The target is an ABM domain-containing protein from Paenibacillus, or possibly one domain of it. The site of interest spans a helical surface, a neighbouring strand and the loop leading into that strand.

Target sequence: MVIIHAYFHVRTDALEAFMEQTKPLIESSTAEPGNISYALYRDVDQPNVLIMVEEWKDEQAVAIHNETPHLLQFLHQTKPLLAKPIQLKKYTVQS

The starting design is a helical minibinder of 85 residues: MLTKKEREKKRFKRIFKKLAKKFDKEDQKEILKIGDEVLENVEDVSDSDMVLFQFRSQFAGELEFGMKATKILKKLIKEDKKEQQ

Backbone model:
């Protein structure tokens, strides 16, 4: 199992637009066969800081996700809404 | 003696220079700038897939250019890995 944490720092005036773009991303990503879960969380004390928490069956599932049109479209649409580059962490869970 | 992180940063700086040479002078500046940003923001530089993802995410505003540059970068990463064997 592979866990992905993607941190978003959204510009002050862009939060609503950013959150609208996450809806189709989550819907399409959850529908991917290799996805276990795909959920967005908001920092309660820093409302413009969000984390996408993703769980994938294996590294191949992550590689497929990274090439999907819905991820590429999301990255395209949200680039101007972010105050910082996306910060990404990957954790491999051994069983 | 260089740490593993320092060696991987040097490796990727070399790869980004090879990538930039595939493009005109104006695009070379942008590719090298993005390469430096990637190396500052990726937690594990030794993970080539993470470097590739971060590089791709920086070009989201120029989709076709970013997709072309990322495809070439993926090829250059593979070629560099073979040369180190």
């Amino acid at each position: 199992m592979v866990i992905i944490h993607a941190y978003f720092h959204v510009r002050t005036d862009a939060l609503e637009a950013f959150m609208e773009q996450t809806k189709p991303l989550i819907e399409s990503s959850t529908a991917e066969p290799g996805n276990i879960s795909y959920a967005l969380y908001r920092d309660v004390d820093q409302p413009n800081v969000l984390i996408m928490v993703e769980e994938w069956k294996d590294e191949q599932a992550v590689a497929i996700h990274n090439e999907t049109p819905h991820l590429l479209q999301f990255l395209h649409q949200t680039k101007p809404l972010l105050a910082k580059p996306i910060q990404l962490k990957k954790y491999t869970v051994q069983s | 003696m260089l740490t593993k992180k320092e060696r991987e940063k040097k490796r990727f700086k070399r790869i980004f220079k090879k990538l930039a040479k595939k493009f005109d002078k104006e695009d070379q500046k942008e590719i090298l700038k993005i390469g430096d940003e990637v190396l500052e923001n990726v937690e594990d530089v030794s993970d080539s897939d993470m470097v590739l993802f971060q590089f791709r995410s920086q070009f989201a505003g120029e989709l076709e250019f970013g997709m072309k540059a990322t495809k070439i970068l993926k090829k250059l990463i593979k070629e560099d890995k073979k040369e180190q064997q």

All structures and binding outcomes here are computer predictions, not measurements. Each variant is made from the best design so far and compared with it.

## Variant 1

With E43→L/A60→Y/K74→I, the binder's predicted association with the target deteriorates. In the starting design, binder E43 rests against target K89, and binder K74 only grazes target E67. Binder A60, on helix 3, nestles among target L75, H76 and K79, its backbone hydrogen-bonded to H76. The variant cannot be placed reliably on the target. Tyrosine may be too bulky for alanine's niche, but any of the changes could be responsible. None is kept.

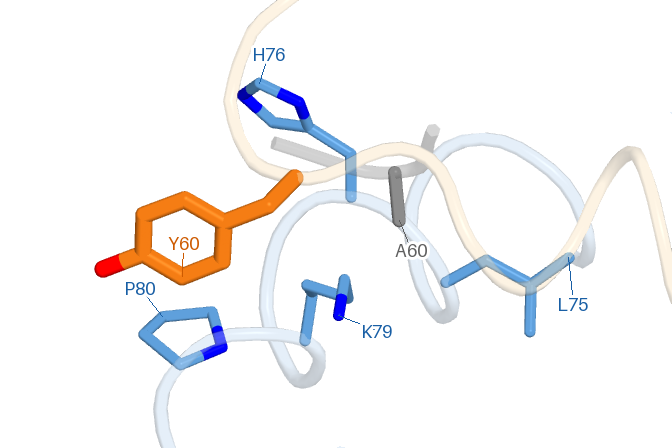
Binder A60→Y near target L75, H76, K79 and P80, with the variant laid onto the earlier pose, the old side chain gray, the new one orange and target residues blue. Throughout, dashed lines are the polar contacts of just the one model drawn; only those that persist from model to model count as bonds in the text.

## Variant 2

Predicted affinity for the E43→D/Q54→M/A60→I variant goes down. Binder Q54, on helix 3, hydrogen-bonds to the backbone of target I86, and methionine has no amide to do the same. Aspartate shortens the side chain touching target K89, while isoleucine adds branched bulk beside the target helix. No dependable binding mode emerges to separate these effects, and the starting design stays.

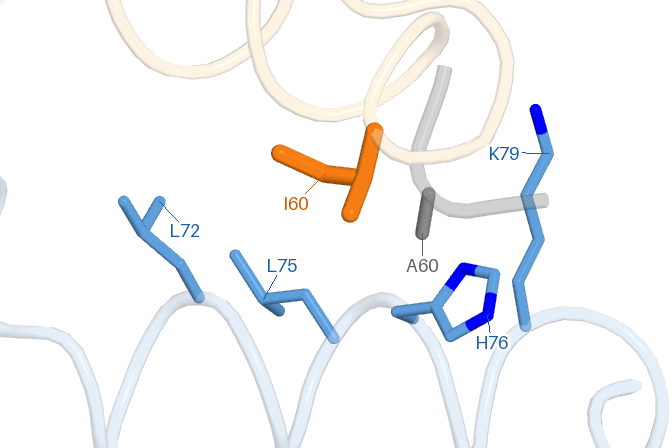
Binder A60→I with target L72, L75, H76 and K79.

## Variant 3

If the binder is changed by F53→N, it is expected to bind less strongly. Binder F53, on helix 3, lies against target N66 and L88, bridging the helical and strand sides of the site. With asparagine, the binder's placement becomes uncertain, probably because a small polar group cannot replace the ring's broad nonpolar surface. F53 is retained.

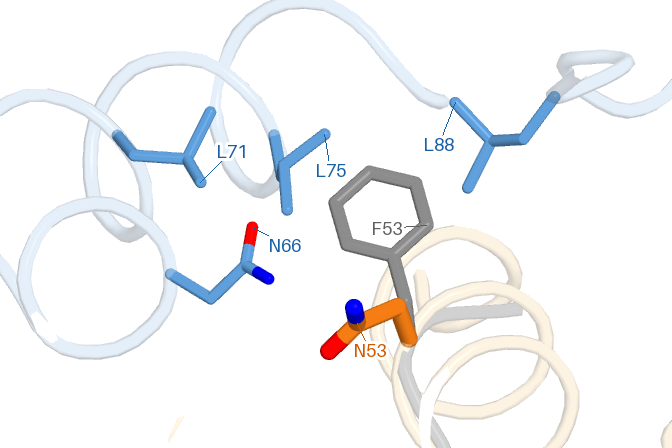
Binder F53→N among target N66, L71, L75 and L88.

## Variant 4

Once N41→Q/Q58→L is in the sequence, computed affinity is higher. Binder positions 41, in a loop, and 58, on helix 3, both touch target P85 before and after. Leucine plausibly suits the nonpolar proline ring better than glutamine does, although neither change is tested alone. The gain comes even though binder E43 loses contact with target K89, and binder A60 with target K79. Both changes are carried forward.

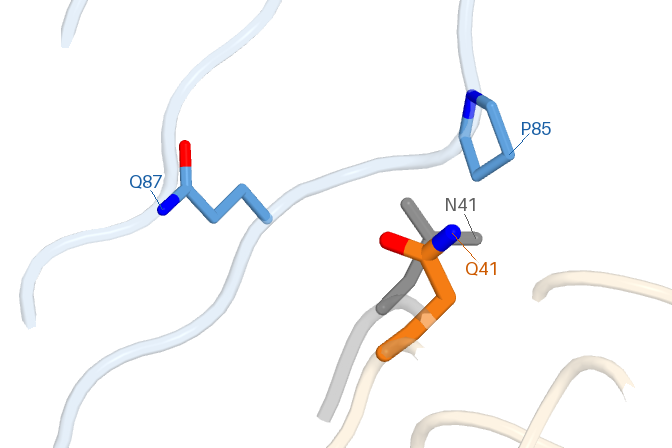
Binder N41→Q beside target P85 and Q87.

## Variant 5

With L58→D, the modelled association weakens. Binder L58 covers target P85, whereas the aspartate variant finds no convincing fit. A charged group is costly to pull out of water, and a proline ring would offer it little in return. Leucine stays.

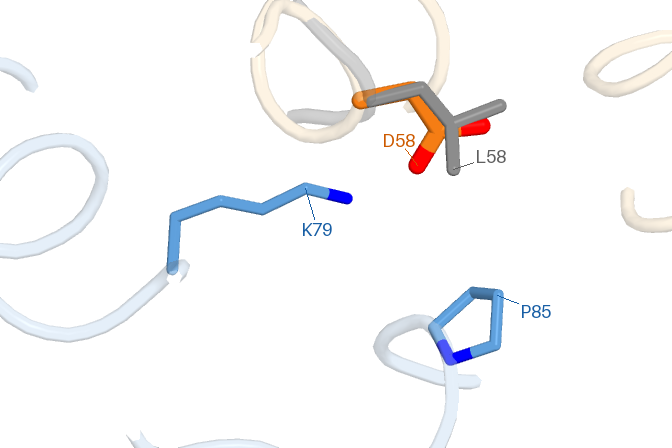
Binder L58→D near target K79 and P85.

## Variant 6

Predicted affinity for the Q54→N variant drops sharply. Asparagine keeps the amide that binder Q54 offers to the backbone of target I86, but it is one carbon shorter, and the complex is no longer well defined. Reach probably matters because a backbone partner has little freedom to move closer. The change is discarded.

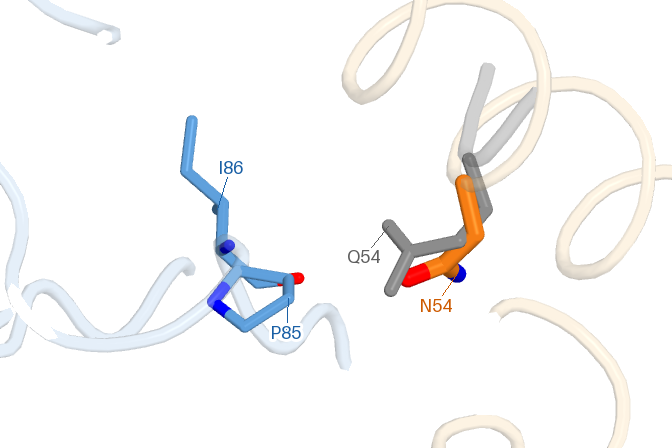
Binder Q54→N beside target P85 and I86.

## Variant 7

Given A60→L, the binder is predicted to hold the target less tightly. Binder A60 touches target L75 and sits close enough for its backbone to hydrogen-bond to target H76. The leucine variant yields no trustworthy arrangement, suggesting that this close approach leaves little room for a larger side chain. Alanine remains.

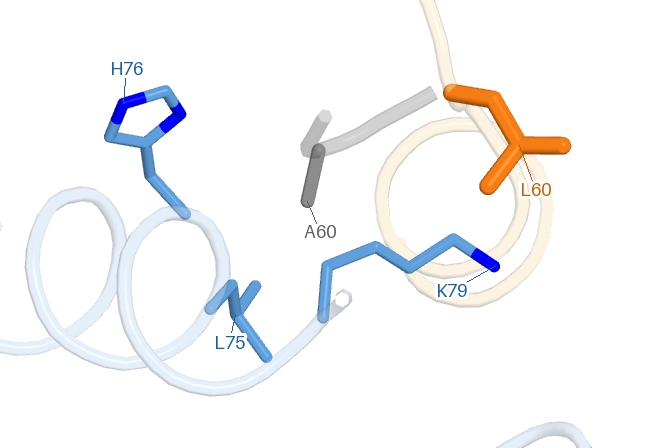
Binder A60→L, with the variant laid onto the earlier pose, near target L75, H76 and K79.

## Variant 8

Once M67→E is in the binder, expected affinity is higher. Binder M67, on helix 4, has no consistent target contact, while the glutamate leans against target L72. Its carbon stem may supply that packing while its charged tip stays in water. The change joins the best design so far.

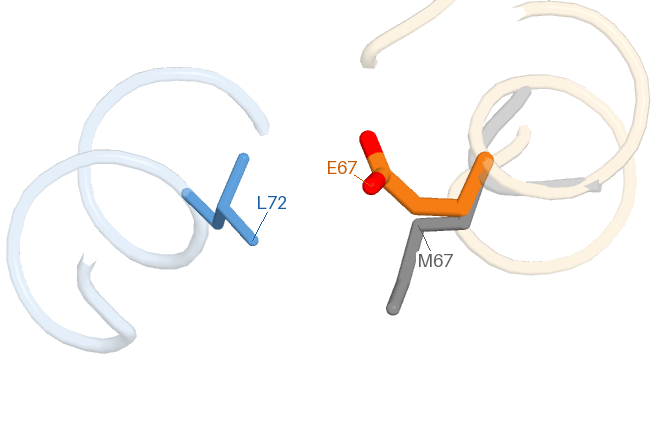
Binder M67→E beside target L72.

## Variant 9

With D47→L/F53→L/L58→Y, the predicted association deteriorates greatly. Beforehand, binder loop residue D47 forms a salt bridge with target K90, binder F53 fits against target L71, L75 and L88, and binder L58 meets target P85. The variant removes the charge, shrinks the central side chain and enlarges the proline's partner, and its position on the target is unresolved. Each change could contribute, and all are dropped.

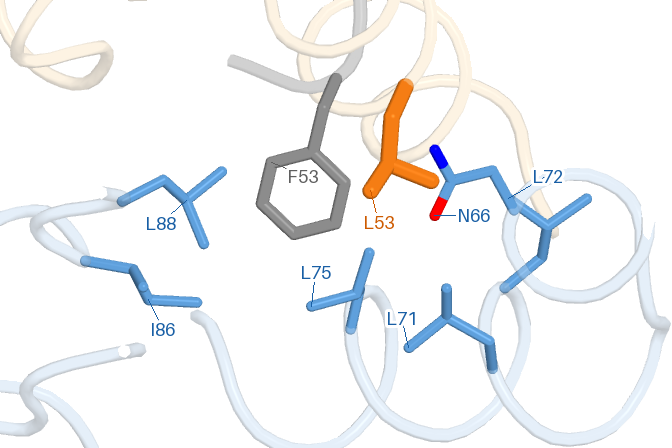
Binder F53→L among target N66, L71, L72, L75, I86 and L88.

## Variant 10

Computed affinity for the Q54→L/A60→L variant falls steeply. Leucine cannot reproduce the side-chain hydrogen bond from binder Q54 to target I86, and at binder position 60 it may crowd target L75 and H76. No reliable complex shows the new contacts, but the loss agrees with the single changes at both positions. Neither is kept.

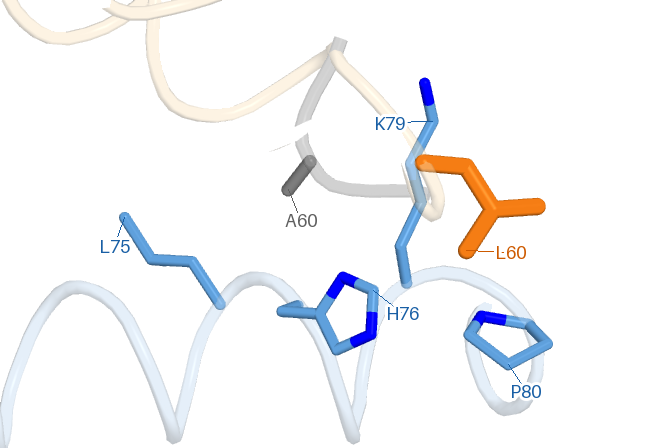
Binder A60→L with target L75, H76, K79 and P80.

## Variant 11

If the binder carries M50→Q, it is expected to bind more strongly. Binder M50, on helix 3, presses against target L88 and K90, which glutamine only brushes. Meanwhile, binder E43 regains its contact with target K89. A polar residue may let the binder settle better along the strand, though the contacts do not clearly explain the gain. Q50 is carried forward.

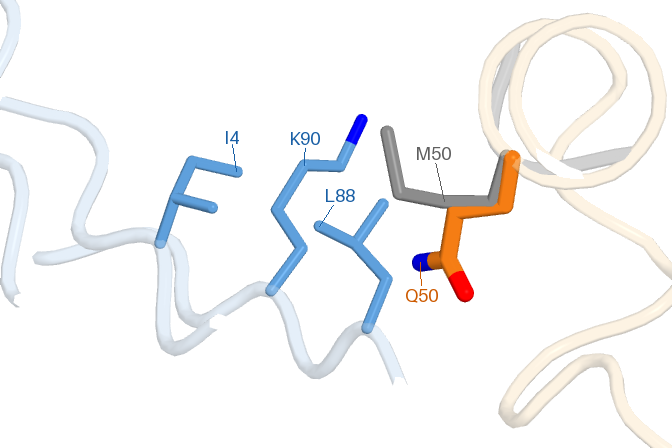
Binder M50→Q near target I4, L88 and K90.

## Variant 12

Once L63→Y is in place, predicted affinity is lower. Binder position 63, on helix 4, touches target H76 with either side chain, but binder E67 now loses contact with target L72. The larger ring may nudge helix 4 away from its earlier fit. L63 stays.

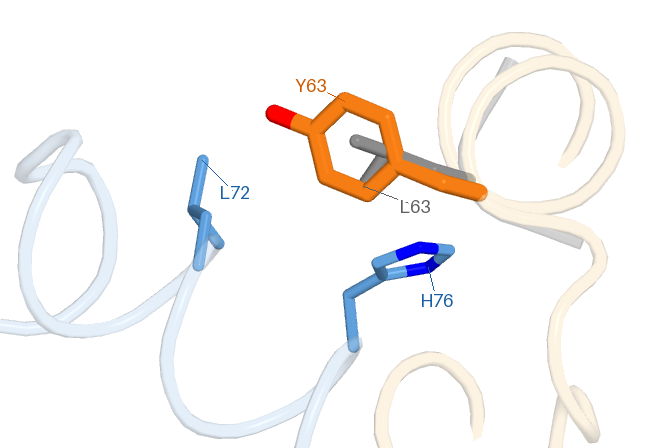
Binder L63→Y beside target L72 and H76.

## Variant 13

With Q41→N/D49→S/E83→K, the modelled association improves. Binder D49, on helix 3, sits near the similarly negative target E59. Serine removes that charge and hydrogen-bonds to target K90. Binder position 41 returns to asparagine and still touches target P85, while binder position 83, on helix 4, makes no lasting contact either way. Relief of repulsion is a plausible explanation, though it is not isolated here. All three changes are kept.

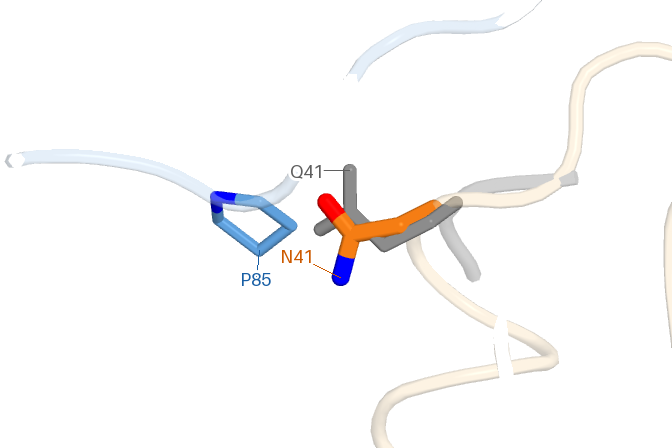
Binder Q41→N beside target P85.

## Variant 14

Predicted affinity for the L58→E/E67→M/K81→E variant goes far down. Binder E58 still touches target P85 and adds a salt bridge with target K79, and binder K74 gains contact with target E67. However, binder M67 only skims target L72, and binder position 81 stays out of the interface. The new contacts may fail to offset a charge beside the proline and looser packing by helix 4, so a new salt bridge is no guarantee of improvement. The variant is set aside.

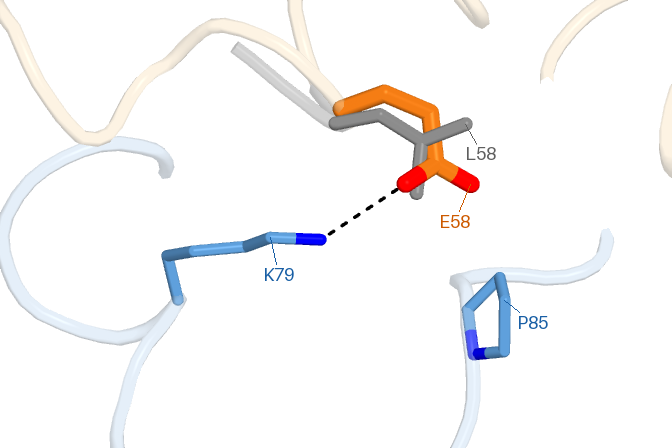
Binder L58→E with target K79 and P85.

## Variant 15

Changed by D47→E/L58→K, the binder is predicted to bind much less strongly. Glutamate keeps the charge that pairs binder D47 with target K90 but alters its reach. Lysine replaces the leucine on target P85 and could repel nearby target K79. Both explanations are tentative, since the variant has no clear docking position. D47 and L58 remain.

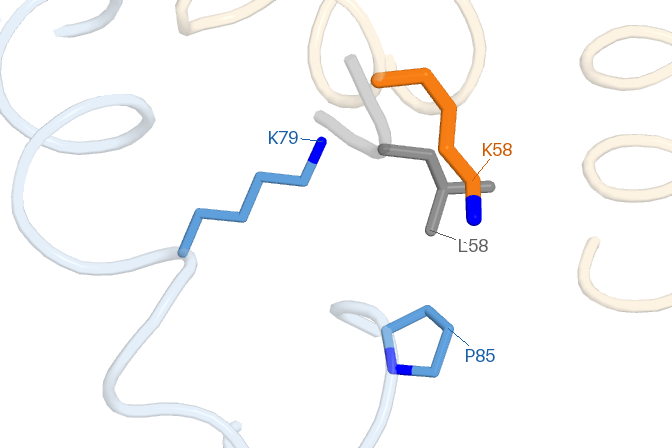
Binder L58→K near target K79 and P85.

## Variant 16

Once N41→F/A60→L/L63→I is in the sequence, computed affinity is much lower. Binder F41 keeps the contact with target P85. Binder position 60 gives up target L75 and the hydrogen bond to H76, meeting K79 and P80 instead. Binder position 63 keeps target H76 but loses L72. The pattern suggests a binder displaced along the target helix, and none of the changes is adopted.

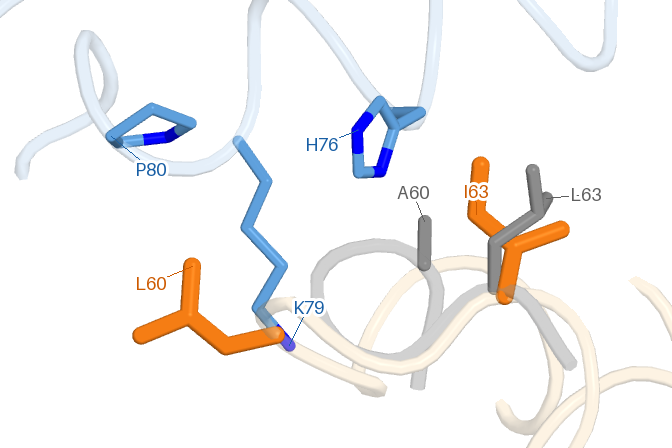
Binder A60→L/L63→I near target H76, K79 and P80, with the old binder laid onto the new pose.

## Variant 17

With V38→A/E43→Q/F59→I, the predicted association strengthens. Binder position 43 still lies against target K89, but trades a hydrogen bond to target Q87 for one to the backbone of K90. Binder positions 38, on helix 2, and 59, on helix 3, have no persistent target contact before or after. The new bond may secure the loop, though the other changes could help indirectly. Binder R56 loses a salt bridge with target E67, yet this becomes the best design so far.

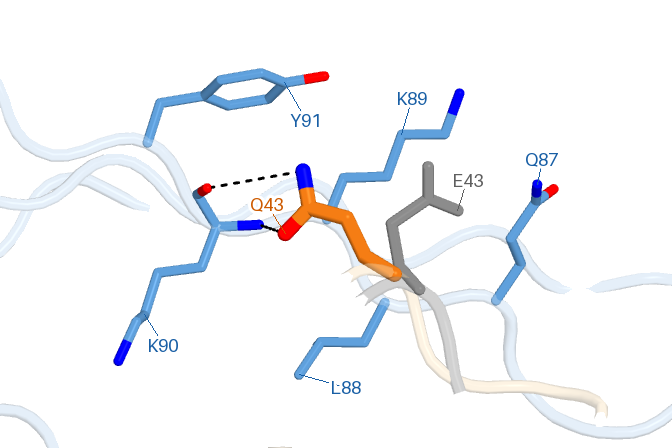
Binder E43→Q alongside target Q87, L88, K89, K90 and Y91.

## Variant 18

Predicted affinity for the S49→A variant stays about the same. Binder S49 hydrogen-bonds to target K90, whereas alanine makes no stable contact. That bond therefore seems to add little, and any benefit from the earlier D49→S more likely came from removing the negative charge. Serine is retained.

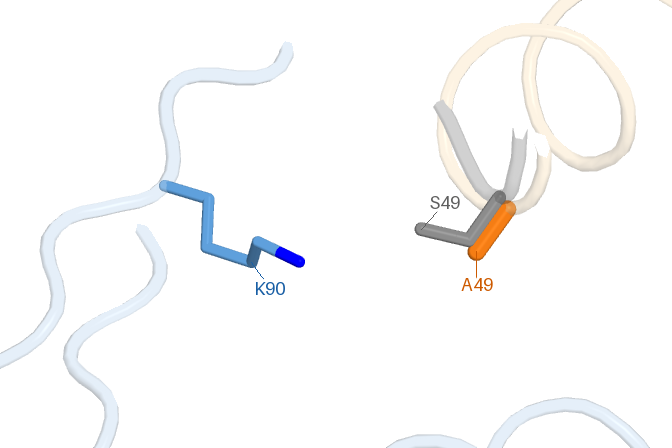
Binder S49→A beside target K90.

## The resulting design

The best design overall is variant 17, predicted to bind far better than the start. It differs from the starting design by V38→A/E43→Q/D49→S/M50→Q/Q58→L/F59→I/M67→E/E83→K.

Final sequence: MLTKKEREKKRFKRIFKKLAKKFDKEDQKEILKIGDEALENVQDVSDSSQVLFQFRSLIAGELEFGEKATKILKKLIKEDKKKQQ

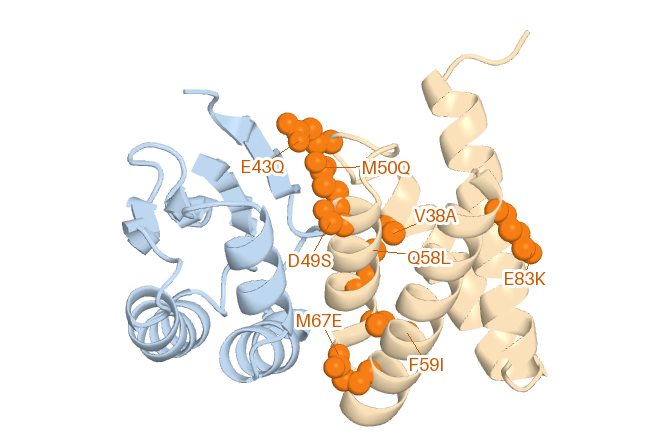
The whole final complex, with the target pale blue, the binder pale orange and side chains that differ from the start as orange spheres.

## What this target asks of a binder

The predictions favor an interface centred on binder helix 3. It calls for a large aromatic residue, F53, against target L75, I86 and L88, and for the full reach of binder Q54 to the backbone of target I86. Nonpolar binder L58 suits target P85, and small binder A60 allows a close approach to target L75 and H76. Binder R56 also engages target N66 and L72, though it is never varied.

On helix 4, the predictions favor binder L63 against target L72 and H76, and glutamate over methionine at binder position 67, while binder K74 pairs with target E67. Along the target's loop and strand, binder N41 touches P85, and binder Q43 and D47 meet the backbone and charge of K90, respectively. These three positions are changed only in combination, so their preferences are less certain. A small neutral residue serves at binder position 49, and glutamine is preferred to methionine at 50.

The predictions argue against adding bulk at binder position 60, shortening or removing the amide side chain at 54, and placing a small polar residue at 53, a charge at 58 or tyrosine at 63. A negative charge near target E59 is probably also best avoided.